# Substitutions in an antibody Fv designed against a RimI-like acetylase

The target was a ribosomal protein S18 acetylase RimI-like enzyme from Actinomycetospora.

Target sequence: MTGPTITLHDARPDAEPGLGALRGYVGDVIGRMNGRPATDEEIDAFVAESPHGGLVPPEGVFVLALGAEDTVLGCAGLRFVGPGVPDDAAEIKRMWTAPAARGLGVGKALLDDLLRRAREAGRARVVLDTRADLVEARTLYERAGFVEVEPYNANPYAQVWYALDLR

Starting Fv: VH: QVQLVQSGAEVKKPGSSVKVSCKASGYSFTTGGPHWVRQAPGQGLEWIGVIYPDAGTTAYNQKFKGRATITADKSTSTAYMELSSLRSEDTAVYYCARIDYRYKGPQHALNVWGQGTLVTVSS VL: QIQLTQSPSSLSASVGDRVTITCSASSSFGVFYWYQQKPGKAPKAWIYKTSNLQSGVPSRFSGSGSGTDYTLTISSLQPEDFATYYCQQATEDTSTFGGGTKVEIK

Here is the predicted structure of the unmutated complex.
Amino acid sequence: MTGPTITLHDARPDAEPGLGALRGYVGDVIGRMNGRPATDEEIDAFVAESPHGGLVPPEGVFVLALGAEDTVLGCAGLRFVGPGVPDDAAEIKRMWTAPAARGLGVGKALLDDLLRRAREAGRARVVLDTRADLVEARTLYERAGFVEVEPYNANPYAQVWYALDLR
Amino acid sequence: QVQLVQSGAEVKKPGSSVKVSCKASGYSFTTGGPHWVRQAPGQGLEWIGVIYPDAGTTAYNQKFKGRATITADKSTSTAYMELSSLRSEDTAVYYCARIDYRYKGPQHALNVWGQGTLVTVSS
Amino acid sequence: QIQLTQSPSSLSASVGDRVTITCSASSSFGVFYWYQQKPGKAPKAWIYKTSNLQSGVPSRFSGSGSGTDYTLTISSLQPEDFATYYCQQATEDTSTFGGGTKVEIK
Repeated sequence: MTGPTITLHDARPDAEPGLGALRGYVGDVIGRMNGRPATDEEIDAFVAESPHGGLVPPEGVFVLALGAEDTVLGCAGLRFVGPGVPDDAAEIKRMWTAPAARGLGVGKALLDDLLRRAREAGRARVVLDTRADLVEARTLYERAGFVEVEPYNANPYAQVWYALDLR
Repeated sequence: QVQLVQSGAEVKKPGSSVKVSCKASGYSFTTGGPHWVRQAPGQGLEWIGVIYPDAGTTAYNQKFKGRATITADKSTSTAYMELSSLRSEDTAVYYCARIDYRYKGPQHALNVWGQGTLVTVSS
Repeated sequence: QIQLTQSPSSLSASVGDRVTITCSASSSFGVFYWYQQKPGKAPKAWIYKTSNLQSGVPSRFSGSGSGTDYTLTISSLQPEDFATYYCQQATEDTSTFGGGTKVEIK
């Protein structure tokens, strides 16, 4: 009996089931920024500001991690074009693991898939921004070879910026 | 110290273009910004857009998309904002501004501003 | 794109008065900032992330708010505080300013 089967699927962040995962991500970001649970109104407003965030083909992709009975375990996106995305890079956005799915290798599965896609697209680097208090995510990125860099964008939600050289 | 020094005042005719420069001095030209903000006489602040010099990519206020072009020359640490098809309502002081990230901690507002460039559009 | 409405657009006050300026956002998300501007000068960053004073800003200034409603308060107005105050909201991709509140001597 192997551990839980994780399957990866392309999805749209602006439609179900992708939208549910995106809302989970947004709720976590807003909640941490404000020090209290995010409201549905706050999540709605974030989503309405940028419904797909460039995470649809051909500008990017959005990937769901699914478990048994198509339960959403997490999500992540990769974009090739967008504000502050370096010309030679792809940017990881919306990396999120559902609370009940943490510790199951979901983040690593998503990260590995996005790095494969960035290499296939010929990108020299992968970049991302994150929050300083997301210790598990930062450990994941650092184990994959990401290093902390100077800010490459003006994202007010970000506290730490990372890059990985794919060459 | 990070400083932003802008080009001098300009007088332009309707239908023409203007290109305002913003030279950074200090150590952090390539990080986030500069942003461009304008202020018409007696009016409030209006965000135009931002450039990310390493990427060469930009973000714009929707009002200016199609007329404003923000570029940068990393070799001279200079950003540019060009506004085309000028009208009299484009008369304003144009500022460049950025966030100084040198200190760890909460992100600051736009805390470094250029001196402003008056652009007057008149026939 | 997020819209910011500042209120009032102007006010007249005397030295020593308590002054309150409001900023309402069309979206309940974003990071809020305040700027002070005096005539003929570039704006100065004043308050960041809702309530944090920039270095050198007097303690008579305070900021508060959550959701869509934010305020800047001056507890006892001083002569050097006569200026225009702008709120700003920033998101991942864009930024907008409020229309400004001019604080004038009575």

Numbering is sequential along each chain rather than following an antibody scheme. None of these binders was made or tested; all structures and binding effects are predictions.

In the starting model, the heavy chain lay against the target's P83–P86 and E150–A154 loop segments. The light chain covered target N155–Y157 and reached helical residues I30, E42 and F46, as well as basic K93 and R94. Each design was built on the template, meaning the best sequence so far.

## Heavy-chain A to Y at position 55

In silico, this substitution made little difference to affinity. The CDR-H2 alanine had rested against target V85 and P86; tyrosine kept P86 and reached R125, V149 and Y152. Heavy-chain T57 switched hydrogen-bond partners, and light-chain S28 lost target E42. Gains and losses may have cancelled, and the template stayed unchanged.

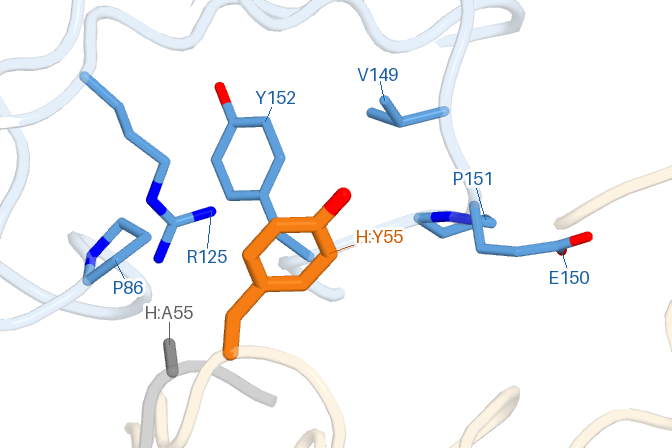
Heavy-chain A55 (gray, overlaid on the new pose) and its replacement Y55 (orange) are shown with target P86, R125, V149 and Y152 (blue). Only one of the repeated predictions is pictured each time, with dashes for its possible hydrogen bonds; only those that persist from model to model count as bonds in the text.

## Light-chain F to Y at position 29 and G to D at position 30

The predicted interaction suffered with this pair, which was dropped. In CDR-L1, F29 had nestled against target I30 and F46, while G30 grazed target M33 and Y157. The variant could not be placed reliably. A hydroxyl and a charge may be unwelcome beside this nonpolar patch, but their effects were not separated.

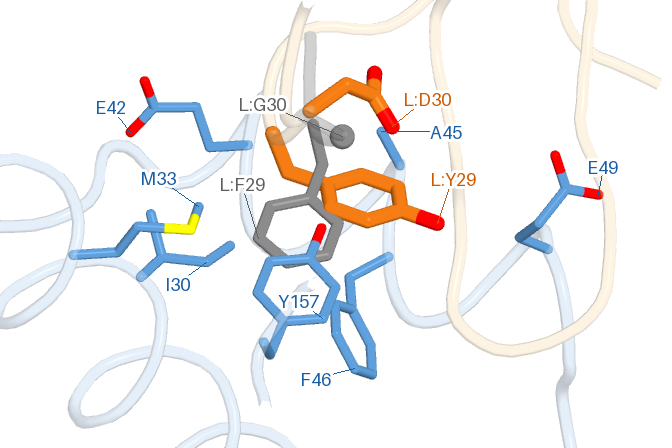
Light-chain F to Y at 29 and G to D at 30 are shown with target I30, M33, F46 and Y157.

## Light-chain E to D at position 92

This substitution seemed to diminish predicted affinity and was not kept. The CDR-L3 glutamate had formed salt bridges with target K93 and R94; with aspartate, the binding geometry was uncertain. Aspartate keeps the charge but is one methylene shorter, suggesting that reach mattered.

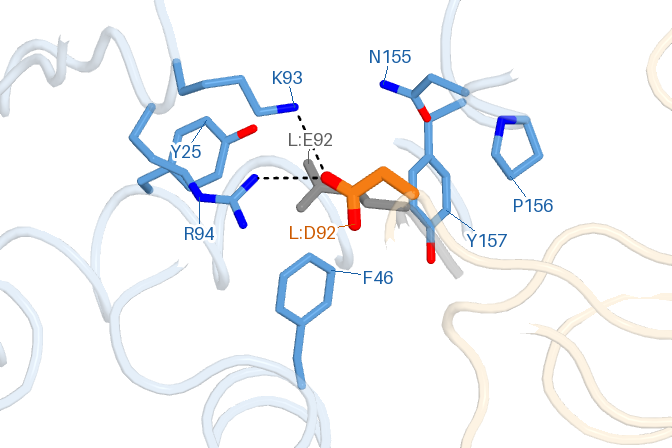
Light-chain E to D at 92 is shown with target K93, R94 and N155.

## Heavy-chain Q to P at position 107

In this variant, the modelled interaction was preserved. The CDR-H3 glutamine had no consistent target partner, and proline only brushed target P156. The light-chain G30 backbone gained a hydrogen bond to target Y157, without evident benefit. The template kept glutamine.

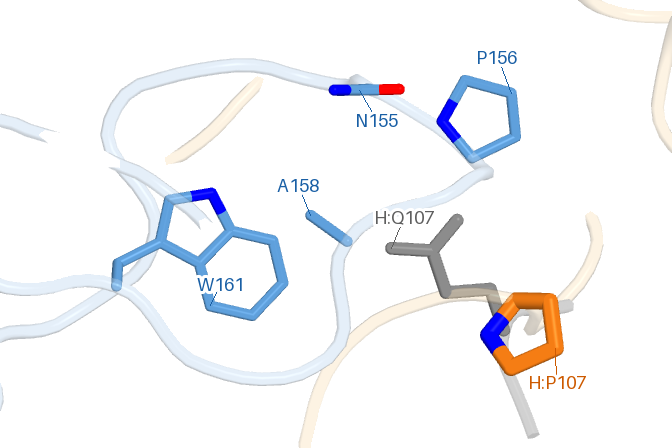
Heavy-chain Q to P at 107 is shown with target P156 and W161.

## Light-chain F to I at position 29 and E to Q at position 92

Computationally, this design bound far less favorably than the template and was discarded. No dependable pose emerged. Isoleucine removed the aromatic ring that had met target I30 and F46, and glutamine removed the charge paired with target K93 and R94. Either loss, or both, could have been responsible.

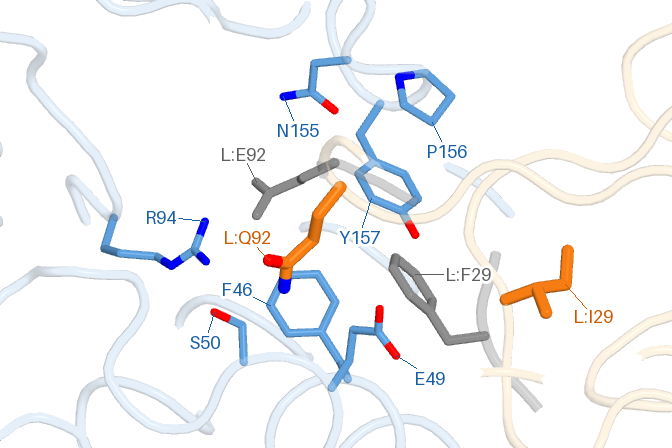
Light-chain F to I at 29 and E to Q at 92 are overlaid on the earlier pose, with target F46, R94 and Y157.

## Heavy-chain T to S at position 57

In silico, serine left affinity about level, so the template stood. The CDR-H2 threonine had hydrogen-bonded to the backbone of target G84, whereas serine merely skimmed target G82–V85. That bond apparently contributed little.

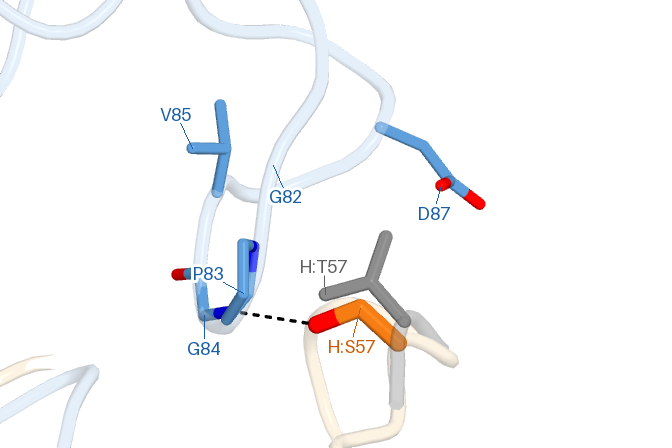
Heavy-chain T to S at 57 is shown with target G82 through V85.

## Heavy-chain Q to M at position 107

The predicted interaction was essentially unaffected, and methionine was not adopted. It made glancing contact with target P156, where glutamine had made nothing lasting. Light-chain G30 gained a backbone hydrogen bond to target Y157, while heavy-chain T57 lost its bond to target G84.

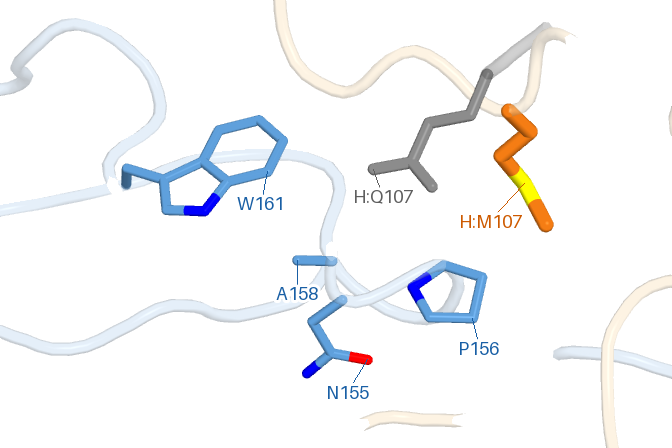
Heavy-chain Q to M at 107 is shown with target P156 and W161.

## Heavy-chain Y to F at position 52

Phenylalanine seemed to enhance predicted affinity, and this design became the template. The CDR-H2 tyrosine had spanned target P83, G84, N153 and A154; phenylalanine instead lay along target P151–A154. Heavy-chain T57 now packed against target G84 and P86, and its hydrogen bond moved to the backbone of target Y152. Shedding the hydroxyl may have let the ring settle more snugly against one loop.

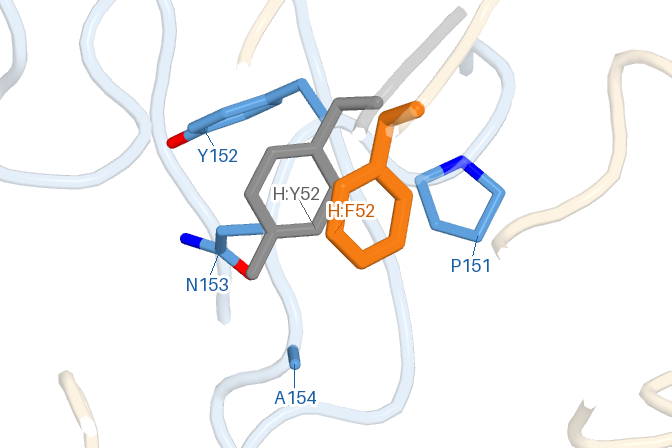
Heavy-chain Y to F at 52 is shown with target P151 through A154, the old binder overlaid on the new pose.

## Heavy-chain T to L at position 58 and light-chain E to S at position 92

In this variant, the modelled interaction was greatly weakened, and neither substitution was kept. Heavy-chain T58 had only grazed target P83 and G84, whereas light-chain E92 had paired with target K93 and R94. Losing those salt bridges was a plausible cause, but the new pose was unreliable and leucine may have contributed.

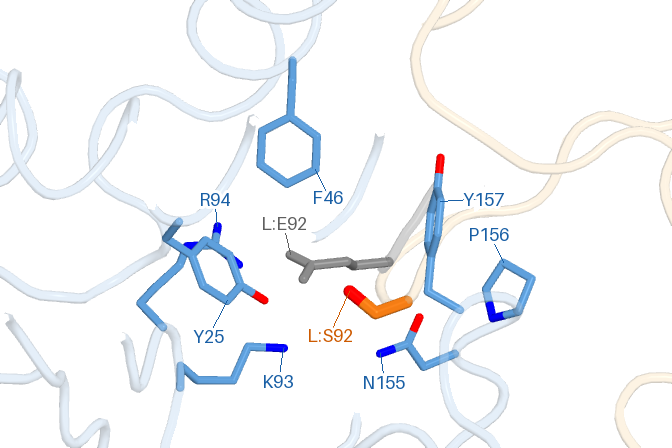
Light-chain E to S at 92 is shown with target K93, R94 and N155.

## Heavy-chain F to L at position 52 and light-chain S to D at position 27

Computationally, this design bound much less favorably than the template and was set aside. It yielded no trustworthy pose. Leucine lacked the flat ring that had lain along target P151–A154. Aspartate replaced a serine at the edge of target A45 and might have been repelled by nearby acidic target residues. The two effects could not be disentangled.

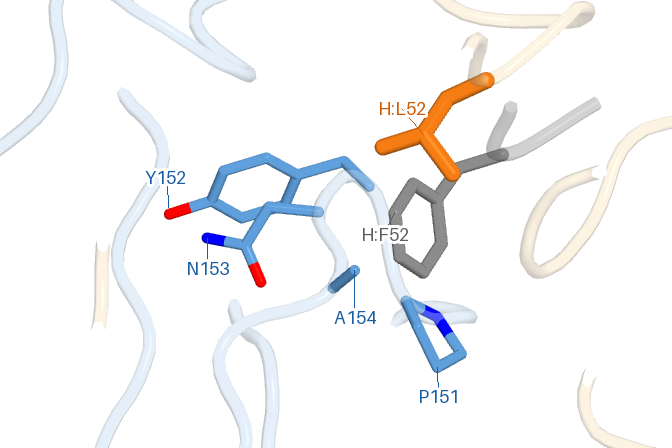
Heavy-chain F to L at 52 is shown with target P151 through A154.

## Heavy-chain T to D at position 57

In silico, aspartate lowered affinity, so threonine stayed. The pose shifted: threonine's contacts with target G84, P86 and Y152 gave way to packing and a hydrogen bond at the backbone of target G82. Heavy-chain F52 slid from target P151 and Y152 toward P83 and G84. A charged group may have been poorly accommodated between the two target loops.

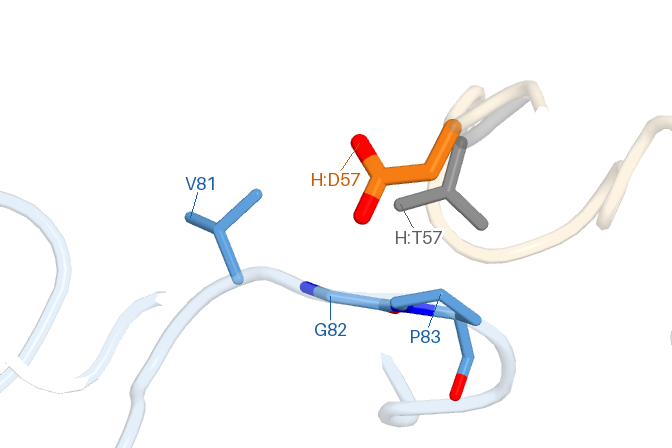
Heavy-chain T to D at 57 is shown with target V81, G82 and P83, the old binder overlaid on the new pose.

## Light-chain Y to I at position 33 and T to N at position 91

The predicted interaction suffered, and the pair was dropped. Light-chain position 33 lost its faint contact with target P156, while N91, like the threonine before it, lightly touched target E49, A154 and P156. Heavy-chain H108 gained packing against target P156. These contacts did not explain the decline.

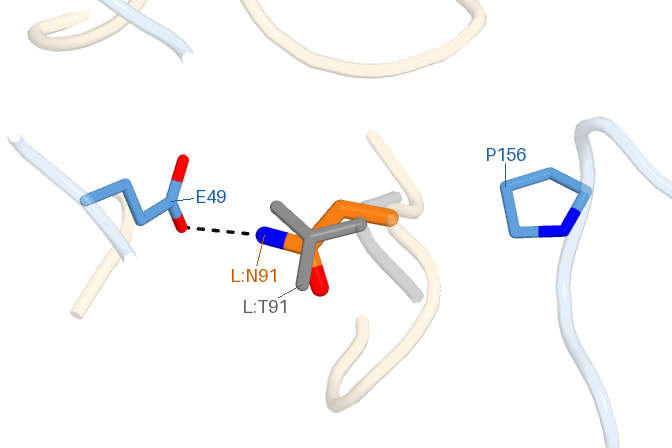
Light-chain T to N at 91 is shown with target E49 and P156.

## Heavy-chain T to S at positions 31 and 57

Together, these substitutions seemed to enhance predicted affinity, and both entered the template. In CDR-H1, position 31 went from packing against target E150 to skimming E150 and P151. Heavy-chain S57 retained threonine's contacts, including the bond to the target Y152 backbone, and heavy-chain Y101 lost target W161. The contacts offered no clear reason for the gain. Neither serine could be credited, since S57 alone had been examined only on an earlier template.

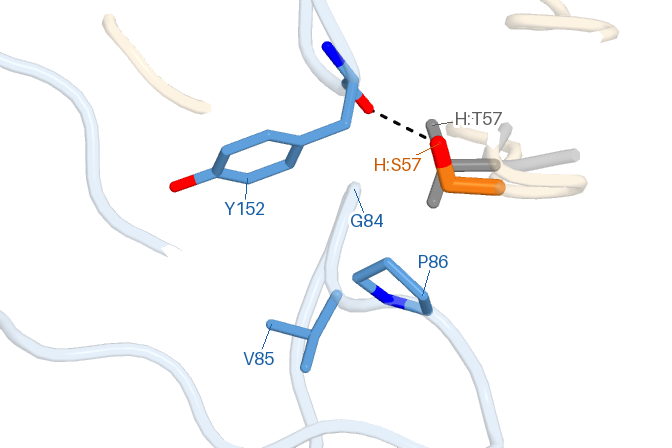
Heavy-chain T to S at 57 is shown with target G84, P86 and Y152.

## Heavy-chain D to Y at position 54

In this variant, the modelled interaction was strengthened, making it the new template. The CDR-H2 aspartate had sat at the fringe of target E150, whereas tyrosine packed against both V149 and E150. Heavy-chain T30 gained a hydrogen bond to target E150, and heavy-chain A55 traded target Y152 for P86. The substitution probably relieved repulsion between like charges while adding contact surface.

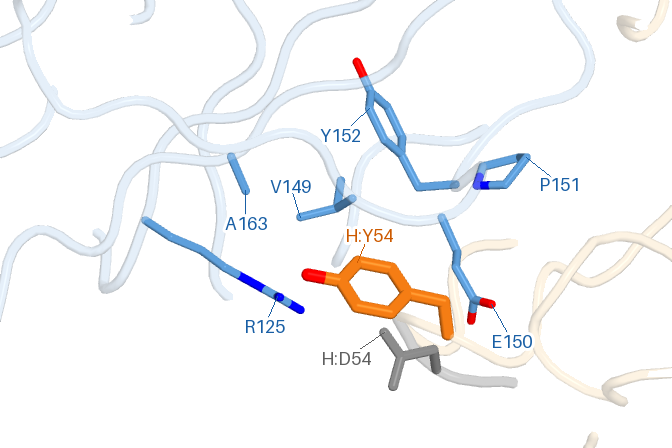
Heavy-chain D to Y at 54 is shown with target R125, V149 and E150.

## Heavy-chain P to S at position 106

Computationally, this design bound comparably to the template, which was retained. Neither residue engaged the target consistently from this CDR-H3 position, in keeping with the neutral result.

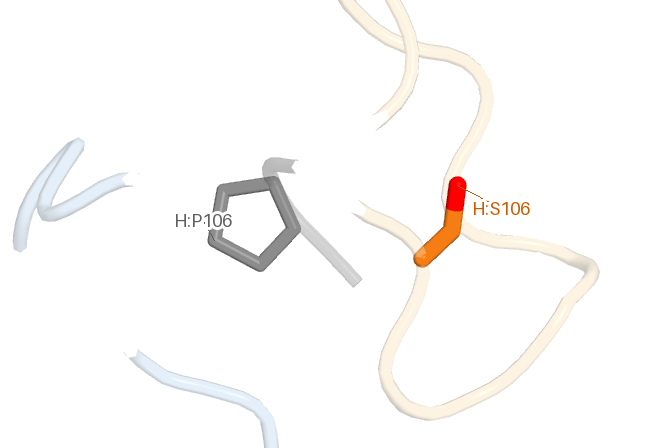
Heavy-chain P to S at 106 is shown with the old binder overlaid on the new pose and no target residue close enough to draw.

## Heavy-chain Q to W at position 107

In silico, tryptophan did not appreciably alter affinity and was not carried forward. Glutamine had lacked a stable target contact, and even this large ring only brushed target P156.

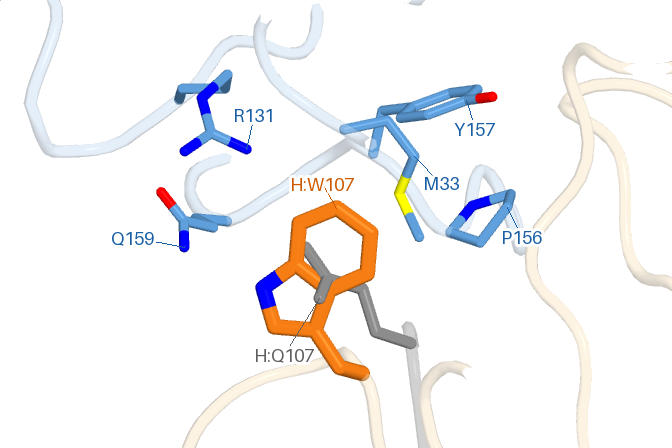
Heavy-chain Q to W at 107 is shown with target M33, P156 and Y157.

## The final design

The best design carried four heavy-chain substitutions: T to S at positions 31 and 57, Y to F at position 52, and D to Y at position 54. It was predicted to bind far better than the start, with a confidently modelled interface.

Final Fv: VH: QVQLVQSGAEVKKPGSSVKVSCKASGYSFTSGGPHWVRQAPGQGLEWIGVIFPYAGSTAYNQKFKGRATITADKSTSTAYMELSSLRSEDTAVYYCARIDYRYKGPQHALNVWGQGTLVTVSS VL: QIQLTQSPSSLSASVGDRVTITCSASSSFGVFYWYQQKPGKAPKAWIYKTSNLQSGVPSRFSGSGSGTDYTLTISSLQPEDFATYYCQQATEDTSTFGGGTKVEIK

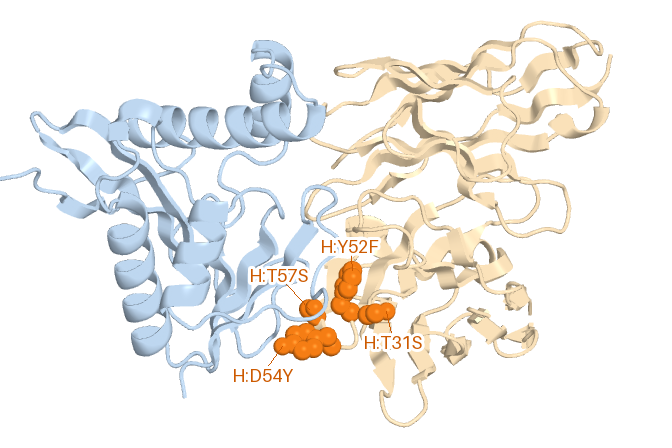
The whole complex shows the target in pale blue, the binder in pale orange and the substituted side chains as orange spheres.

## What this target wants from a binder

On the light chain, the predictions favored a long, acidic side chain at position 92, facing target K93 and R94; even aspartate fell short. They also favored keeping F29 against target I30 and F46, although it was only ever replaced alongside another residue. In the final model, light-chain V31 and A90 covered target P156, and light-chain D93 formed a salt bridge with target R79, but these positions were not varied.

On the heavy chain, the predictions favored a nonpolar aromatic ring at 52 along target P151–A154, tyrosine at 54 against target V149 and E150, and a small, neutral hydroxyl side chain at 57, with serine preferred when paired with serine at 31. Extra bulk at 55 and substitutions at 106 and 107 brought no predicted benefit. The features to avoid were negative charge at heavy-chain 54 or 57 and, most consistently, any of the examined replacements of light-chain E92.